Engineer: The target is a bacterial carboxypeptidase regulatory-like domain-containing protein.

Target sequence: MSRTFHCKRTPPTATCGVPLSRAFLYITLAFVTGCTGNDYPNITYPVSGRVQTSDGKPAAFVRVTLHSSKLVSEGDPFRPSAMTDDDGVFQLTTYETHDGAPAGSYAVTFRWAKPQKTLFDPIPKDKLRNRFALPTDTSLRCEITEAETQNIGIFKIDTKKLTIERVQP

Starting minibinder: QDLLEEFIKHLDKDVYYYIDGDIVYLTFVDDNGERQEIPIPKDSEEYKELLRAHYEVLLKKLKKQ

Folding the sequences together gives this model.
């Protein structure tokens, strides 16, 4: 039976004890037997990456967000996003911690500012002067596949030139 | 929604917020020491519960002062 709070859509997943009418012809490629029963609009695939300054130092507190017009047109209110840690590493969250992103094509945006400590604090200023904050502001793209794990590479930020370049591993 | 309830227990200490238009991201370290992130759309019932919890924390702080 569906959970009442997290997801409004039942994905085609294999679950024990589910009546045939709801789950009979599960997609054979979907091996989600440990699922918590949350029904999110899309299947996600784990995604990681890294952000550095051009001199190779880690960039912490960078918010990396993936934007898909397809997901927006489908009415999904969520988008893949993450904040980098002290090592400049990020792991995308769409619906639940580190669940990744739906497969597809995305524009990549960046905001670099310390996060707020309360909901009522002023919006912190972006070190990138909002040059990469909107999907229309960036030519950076990535493709997310149906892989069990994937790394979308290293994003190198040059704060003097205000450029971001993607380096695949 | 056990993760949001756990977040609310940490609300007055070691949490972060990131507001991205219509979504708020909540970041904290859970009771197992793992960093968690909860995406909360502003048009959700979870957001209303979050706001209520915030007001309760603020009221407690005002009562102490």
């Amino acid at each position: 039976m569906s959970r009442t709070f997290h997801c409004k859509r039942t994905p085609p997943t294999a679950t024990c004890g589910v009546p045939l009418s709801r789950a009979f012809l599960y997609i054979t490629l979907a091996f989600v037997t440990g699922c918590t029963g949350n029904d999110y609009p899309n299947i996600t695939y784990p995604v990681s990456g890294r952000v550095q300054t051009s001199d190779g130092k880690p960039a912490a507190f960078v918010r990396v967000t993936l934007h898909s017009s397809k997901l927006v047109s489908e009415g999904d209110p969520f988008r893949p996003s993450a904040m980098t840690d002290d090592d400049g590493v990020f792991q995308l969250t769409t619906y639940e911690t580190h669940d990744g992103a739906p497969a597809g094509s995305y524009a990549v945006t960046f905001r670099w500012a310390k996060p707020q400590k309360t909901l009522f604090d002023p919006i912190p200023k972006d070190k990138l002067r909002n040059r990469f904050a909107l999907p229309t502001d960036t030519s950076l793209r990535c493709e997310i596949t149906e892989a069990e794990t994937q790394n979308i590479g290293i994003f190198k930020i040059d704060t003097k030139k205000l450029t971001i370049e993607r380096v695949q591993p | 929604q056990d993760l949001l309830e756990e977040f609310i227990k940490h609300l007055d200490k070691d949490v972060y917020y990131y507001i991205d238009g219509d979504i708020v991201y909540l970041t904290f370290v859970d009771d197992n020491g793992e960093r968690q992130e909860i995406p909360i759309p502003k048009d959700s019932e979870e957001y209303k519960e979050l706001l209520r919890a915030h007001y309760e924390v603020l009221l407690k702080k005002l009562k102490k002062q």

Analyst: All structures and outcomes here are computed predictions, not laboratory measurements.

Engineer: What does Arg35→Lys/Tyr47→Phe do for the binder?

Analyst: The modelled interface improves, and this candidate becomes the working design. The contacts don't explain why. Binder position 35 only grazes the target with either side chain, and position 47, on the second helix, has no consistent contact before or after.

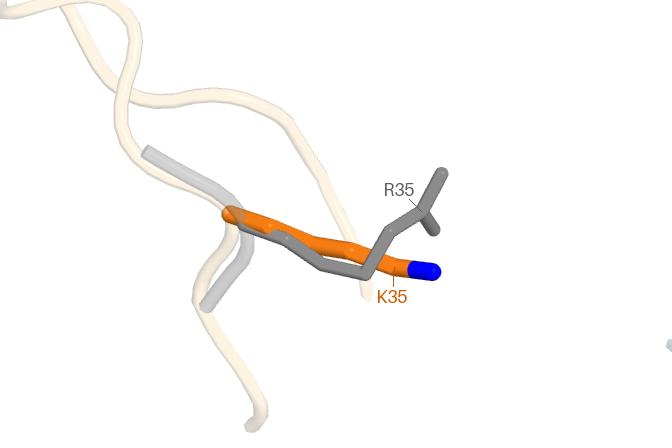
Arg35→Lys, with the old side chain gray and the new one orange; target residues, blue in other close-ups, are too distant to draw. The close-ups each come from a single predicted structure, whose polar contacts are dashed; some don't hold up in repeat predictions, and the text doesn't count them.

Engineer: What about Tyr17→Trp/Tyr18→Thr, on the first strand?

Analyst: The modelled interface is about the same, so neither swap is kept. Trp17 retains the backbone pairing with target Gln116 and adds a hydrogen bond to the backbone of target Lys117. Thr18 gains a hydrogen bond to target Arg63 but gives up target Met83. The gains and losses may cancel.

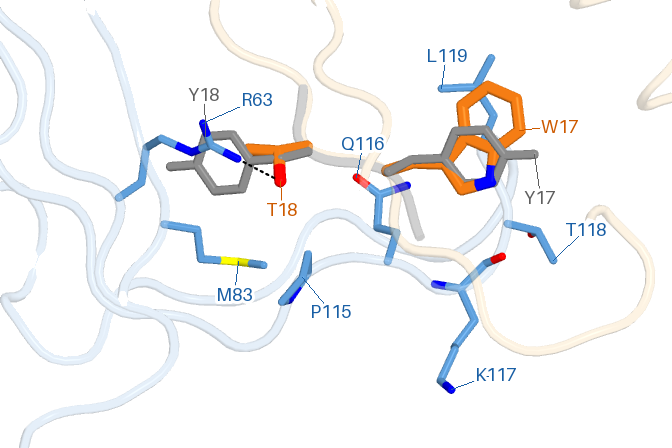
Tyr17→Trp/Tyr18→Thr with target Arg63, Met83 and Pro115 through Leu119.

Engineer: And Asp20→Leu/Glu37→Gln?

Analyst: The modelled interface deteriorates sharply. Binder Asp20 forms salt bridges with target Arg79 and Arg111, and binder Glu37 forms one with target Arg63. The neutral replacements lose these, and binder Asp22 also lets go of Arg79. This arginine-rich face probably needs opposing charge, though the two swaps can't be judged separately.

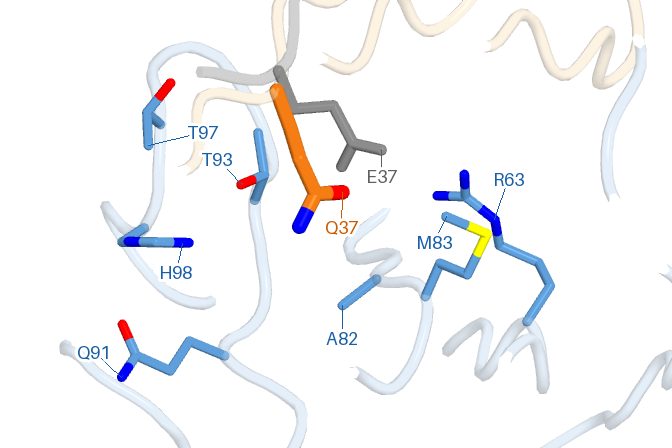
Glu37→Gln with target Arg63, Thr93 and Thr97.

Engineer: How does Tyr17→Pro/Ile19→His fare?

Analyst: There is a large deterioration in the modelled interface. Proline has no amide hydrogen to donate, which likely explains why the backbone pairing with target Gln116 disappears and the binder shifts. His19, like the isoleucine it replaces, only brushes the target.

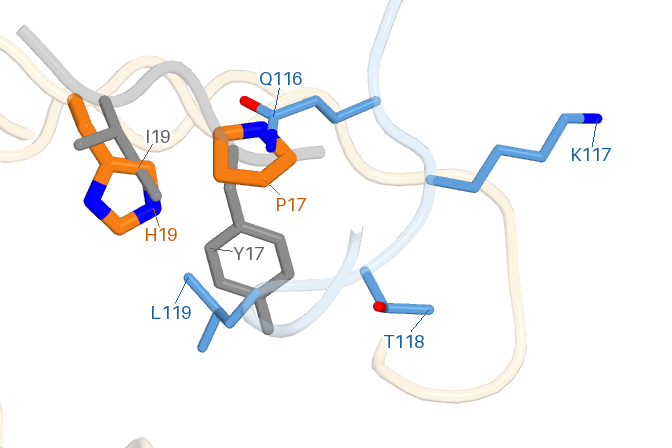
Tyr17→Pro/Ile19→His beside target Gln116 through Leu119.

Engineer: What about Tyr17→Asn/Ile19→Val at the same positions?

Analyst: The modelled interface deteriorates markedly here too. Asn17 preserves the backbone pairing, but no longer rests against target Gln116, Lys117 and Thr118 as tyrosine does, and Val19 makes scant contact. The binder moves, and its Asp20 loses the salt bridge to target Arg79. The pairing alone seems insufficient to hold the arrangement.

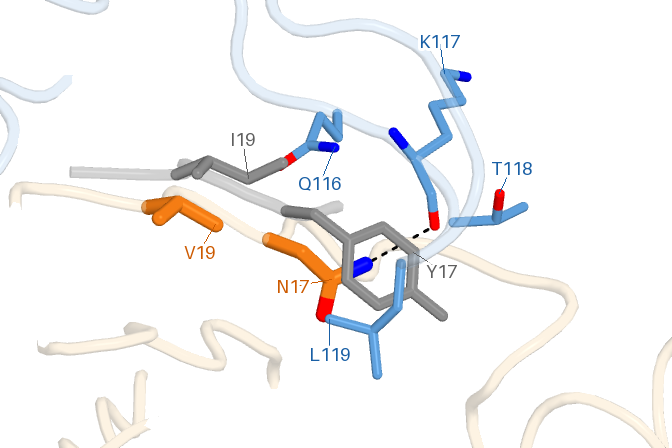
Tyr17→Asn/Ile19→Val beside target Gln116 through Leu119.

Engineer: What happens with Ile23→Leu/Glu37→Leu?

Analyst: The modelled interface deteriorates severely, and the binder can't be placed reliably. In the working design, Ile23 lies against target Phe78 and Arg79, while Glu37 pairs with target Arg63. Losing that acid again is a plausible cause, but the altered branching at 23 could also matter.

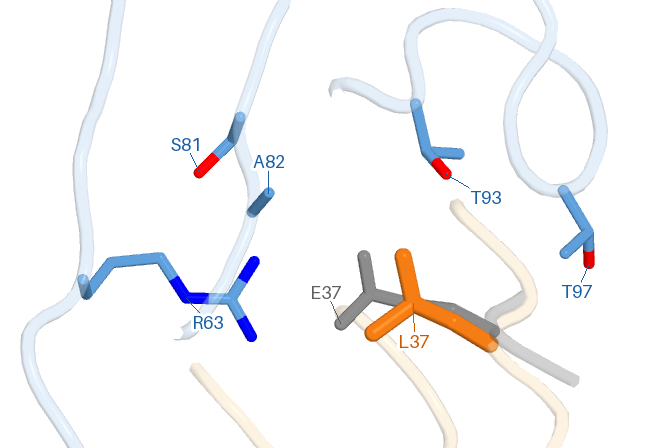
Glu37→Leu laid onto the working design's pose, with target Arg63, Thr93 and Thr97.

Engineer: And Lys35→Trp/Leu51→Pro?

Analyst: With this pair the modelled interface deteriorates greatly. Neither position has much direct contact before or after, yet the binder shifts and its Leu50 leaves target Leu119. Proline may distort the second helix, which normally sits against that target loop.

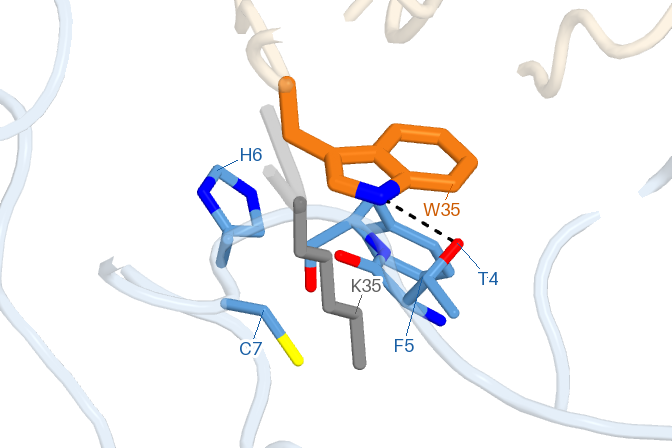
Lys35→Trp with target Thr4, Phe5, His6 and Cys7.

Engineer: What comes of Tyr16→Ser/Tyr17→Ile?

Analyst: The modelled interface deteriorates. Ser16 still meets target Pro115 and Ile17 still pairs with target Gln116, but both lose the tyrosines' packing against target Lys117. Farther away, binder Ile23, Pro39 and Pro41 all lose target Phe78, which suggests that changes on this strand can loosen another part of the site.

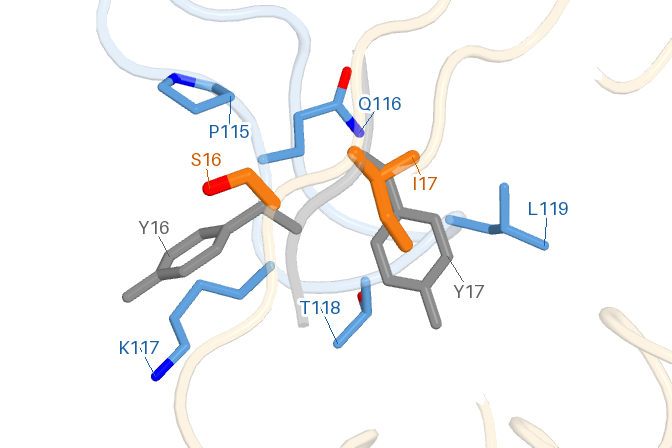
Tyr16→Ser/Tyr17→Ile with target Pro115 through Leu119.

Engineer: How about Tyr17→Thr/His54→Glu?

Analyst: The modelled interface improves, and both swaps join the working design. Thr17 keeps the pairing with target Gln116 and adds a hydrogen bond to the backbone of target Lys117. On the helix, Glu54 retains histidine's contacts with target Leu119 and Phe120, reaches target Thr118, and hydrogen-bonds to the Leu119 backbone. Strand and helix together appear to grip this loop better, though neither swap is tested alone.

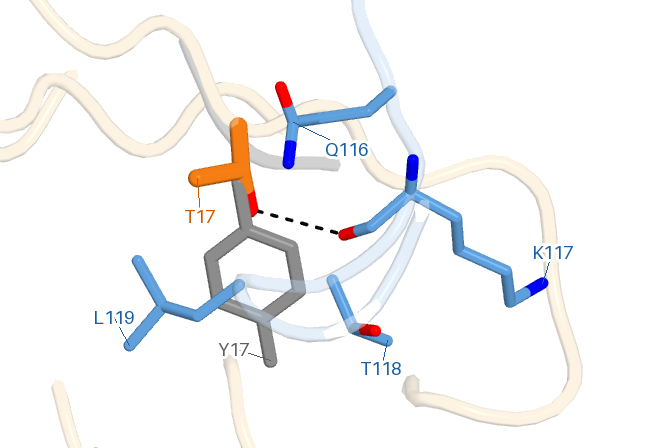
Tyr17→Thr with target Gln116 through Leu119.

Engineer: From there, what does Tyr18→Asp/Thr27→Asp do?

Analyst: The modelled interface deteriorates steeply. Both aspartates form salt bridges with target Arg63, and Asp18 also with target Arg111, but binder Leu11 and Val15 lose their contacts with target Lys117. Burying more acids near the binder's existing ones may be costly, or the ring at 18 may be needed. New salt bridges don't guarantee a gain.

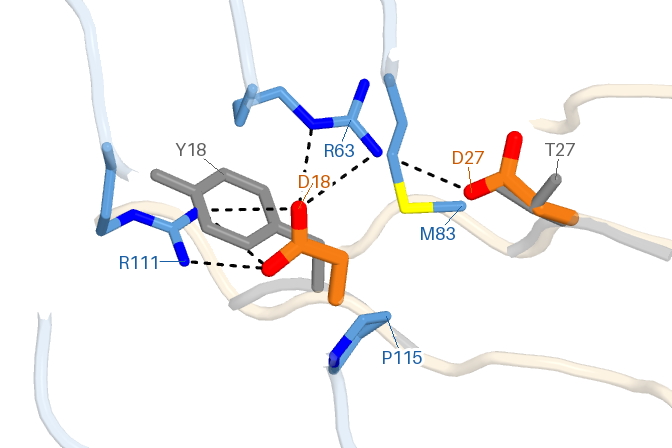
Tyr18→Asp/Thr27→Asp with target Arg63, Met83, Arg111 and Pro115.

Engineer: And Tyr16→Met/Lys35→Trp?

Analyst: The modelled interface holds roughly level, so the working design stays. Met16 covers most of what tyrosine does, namely target Phe61, Met83 and Pro115, as a long nonpolar side chain might. Trp35 trades lysine's hydrogen bond to the Met83 backbone, present in this working design, for contact with target Thr97 and His98.

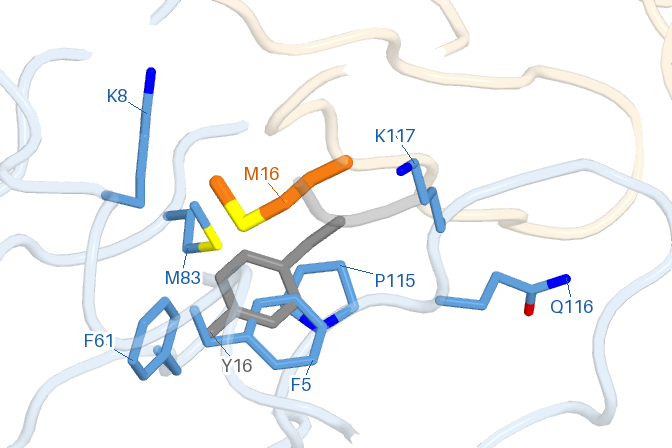
Tyr16→Met with target Phe61, Met83 and Pro115.

Engineer: What about Tyr16→Val/Tyr18→Asn?

Analyst: The modelled interface deteriorates badly, leaving no trustworthy placement. Binder Tyr16 spans target Phe61, Met83, Lys114 and Pro115, and binder Tyr18 lies against target Arg63 and Arg111. The shorter replacements probably can't cover those surfaces.

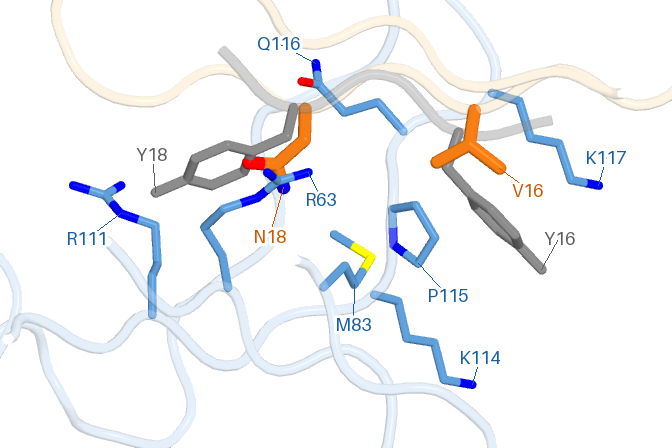
Tyr16→Val/Tyr18→Asn with target Arg63, Met83, Arg111 and Pro115.

Engineer: How does Asp20→Gln/Pro39→Tyr turn out?

Analyst: The deterioration in the modelled interface is large, and the binder's position becomes uncertain. Gln20 lacks the charge that pairs with target Arg79. Binder Pro39, on the third strand, nestles among target Phe78, Thr93 and Tyr95, where tyrosine may be too bulky. Either swap could be responsible.

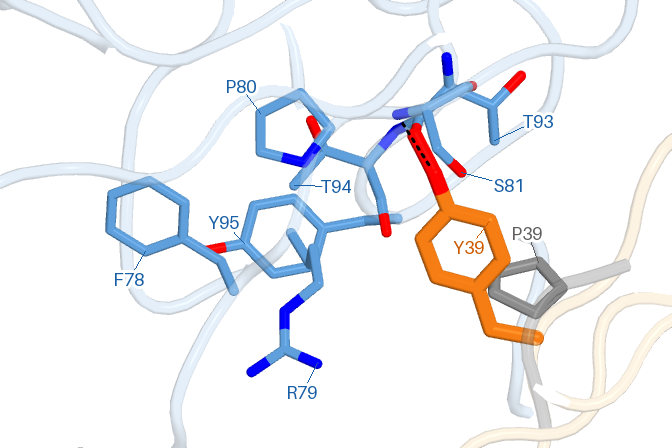
Pro39→Tyr with target Phe78, Thr93 and Tyr95.

Engineer: And Tyr18→Phe/Val57→Tyr?

Analyst: This candidate improves the modelled interface and becomes the working design. Phe18 keeps the contacts with target Arg63 and Arg111, so the hydroxyl looks dispensable; a flat ring alone can lie against arginine. Tyr57 reaches from the helix to target Lys117, whereas valine has no lasting contact. The gain could come from either or both.

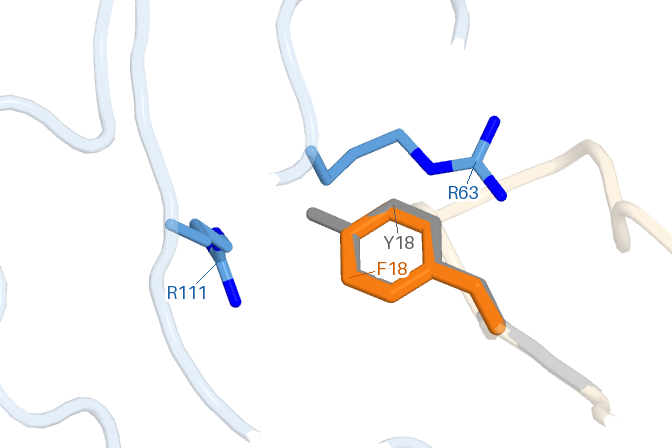
Tyr18→Phe with target Arg63 and Arg111.

Engineer: What does Lys13→Asn/Leu50→Phe do?

Analyst: The modelled interface deteriorates sharply, with no dependable arrangement to inspect. Binder Lys13 hydrogen-bonds to target Lys117 through its own backbone, which asparagine could also do unless the loop changes shape. Binder Leu50 touches target Leu119, and a larger ring might crowd that fit.

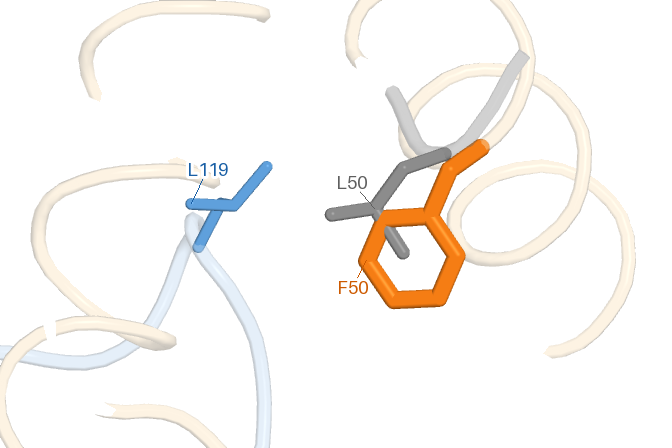
Leu50→Phe laid onto the working design's pose, with target Leu119.

Engineer: How about Asp14→Glu/Leu51→Ala?

Analyst: The modelled interface is essentially unchanged, and the swaps aren't carried forward. The longer Glu14 reaches target Lys114 for a salt bridge, while Ala51 gives up most of the contact that leucine now makes with target Leu119 and Phe120. One may offset the other.

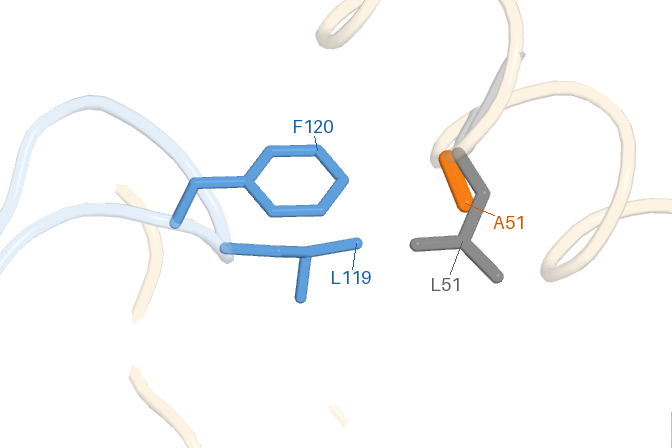
Leu51→Ala with target Leu119 and Phe120.

Engineer: And Pro39→Glu/Leu58→His?

Analyst: Here the modelled interface deteriorates heavily, and the prediction can't settle on a placement. Both swaps put polar groups where nonpolar ones meet aromatic rings: binder Pro39 against target Phe78 and Tyr95, and binder Leu58 against target Phe120. Those surfaces probably offer little to replace the water such groups must shed.

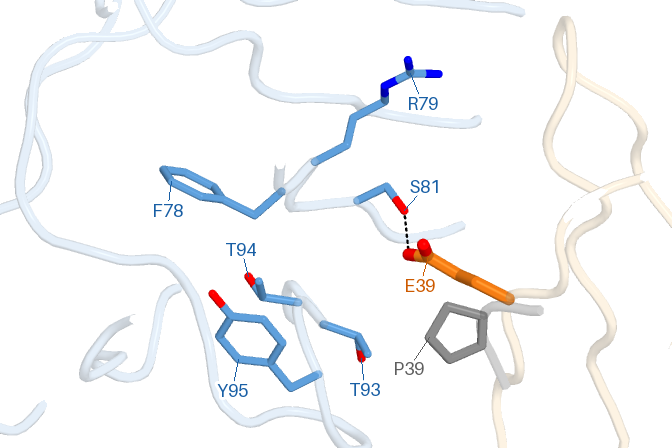
Pro39→Glu with target Phe78, Thr93 and Tyr95.

Engineer: What happens with Gln36→Lys/Pro39→Arg?

Analyst: The modelled interface deteriorates greatly. Lys36 loses glutamine's hydrogen bond to target Thr97. Arg39 finds the backbone of target Arg79 but abandons proline's seat on target Phe78, Thr93 and Tyr95. Extra positive charge is also likely to suit this arginine-rich face poorly.

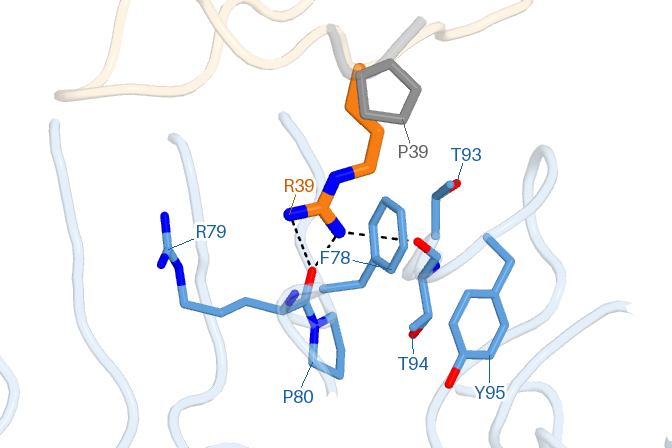
Pro39→Arg with target Phe78, Arg79, Thr93 and Tyr95.

Engineer: Which design is best overall?

Analyst: The one carrying Tyr17→Thr/Tyr18→Phe/Arg35→Lys/Tyr47→Phe/His54→Glu/Val57→Tyr. Its modelled interface improves greatly on the starting design's and is predicted with confidence.

Final sequence: QDLLEEFIKHLDKDVYTFIDGDIVYLTFVDDNGEKQEIPIPKDSEEFKELLRAEYEYLLKKLKKQ

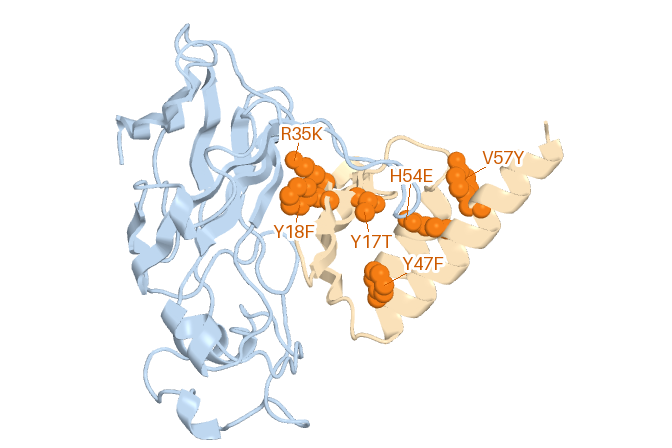
The whole final complex, with the target pale blue, the binder pale orange and side chains that differ from the start as orange spheres.

Engineer: So what does this target want from a binder?

Analyst: The predictions favor a hold on three regions, although paired swaps make each single-position preference an inference.

The first is the target loop from Lys114 to Phe120. Binder position 17 should pair its backbone with target Gln116, and threonine there does well together with Glu54. Binder Leu50, Leu51, Tyr55 and Leu58 supply nonpolar surface for target Leu119 and Phe120, while binder Tyr57 reaches target Lys117. Binder position 16 suits a long, largely nonpolar side chain, tyrosine or methionine, across target Phe61, Met83 and Pro115.

The second is the target's Arg63, Arg79 and Arg111. Here the predictions favor binder acids at 20 and 37, supported by Asp22, and a ring at 18, although threonine is tolerated there alongside Trp17.

The third is the patch of target Phe78, Thr93 and Tyr95, which suits the binder's compact Pro39, with binder Gln36 hydrogen-bonding to target Thr97 nearby.

The predictions disfavor candidates that neutralize binder position 20 or 37, add acids at both 18 and 27, shrink 16, put proline at 17 or 51, or replace Pro39 with something bulky or charged.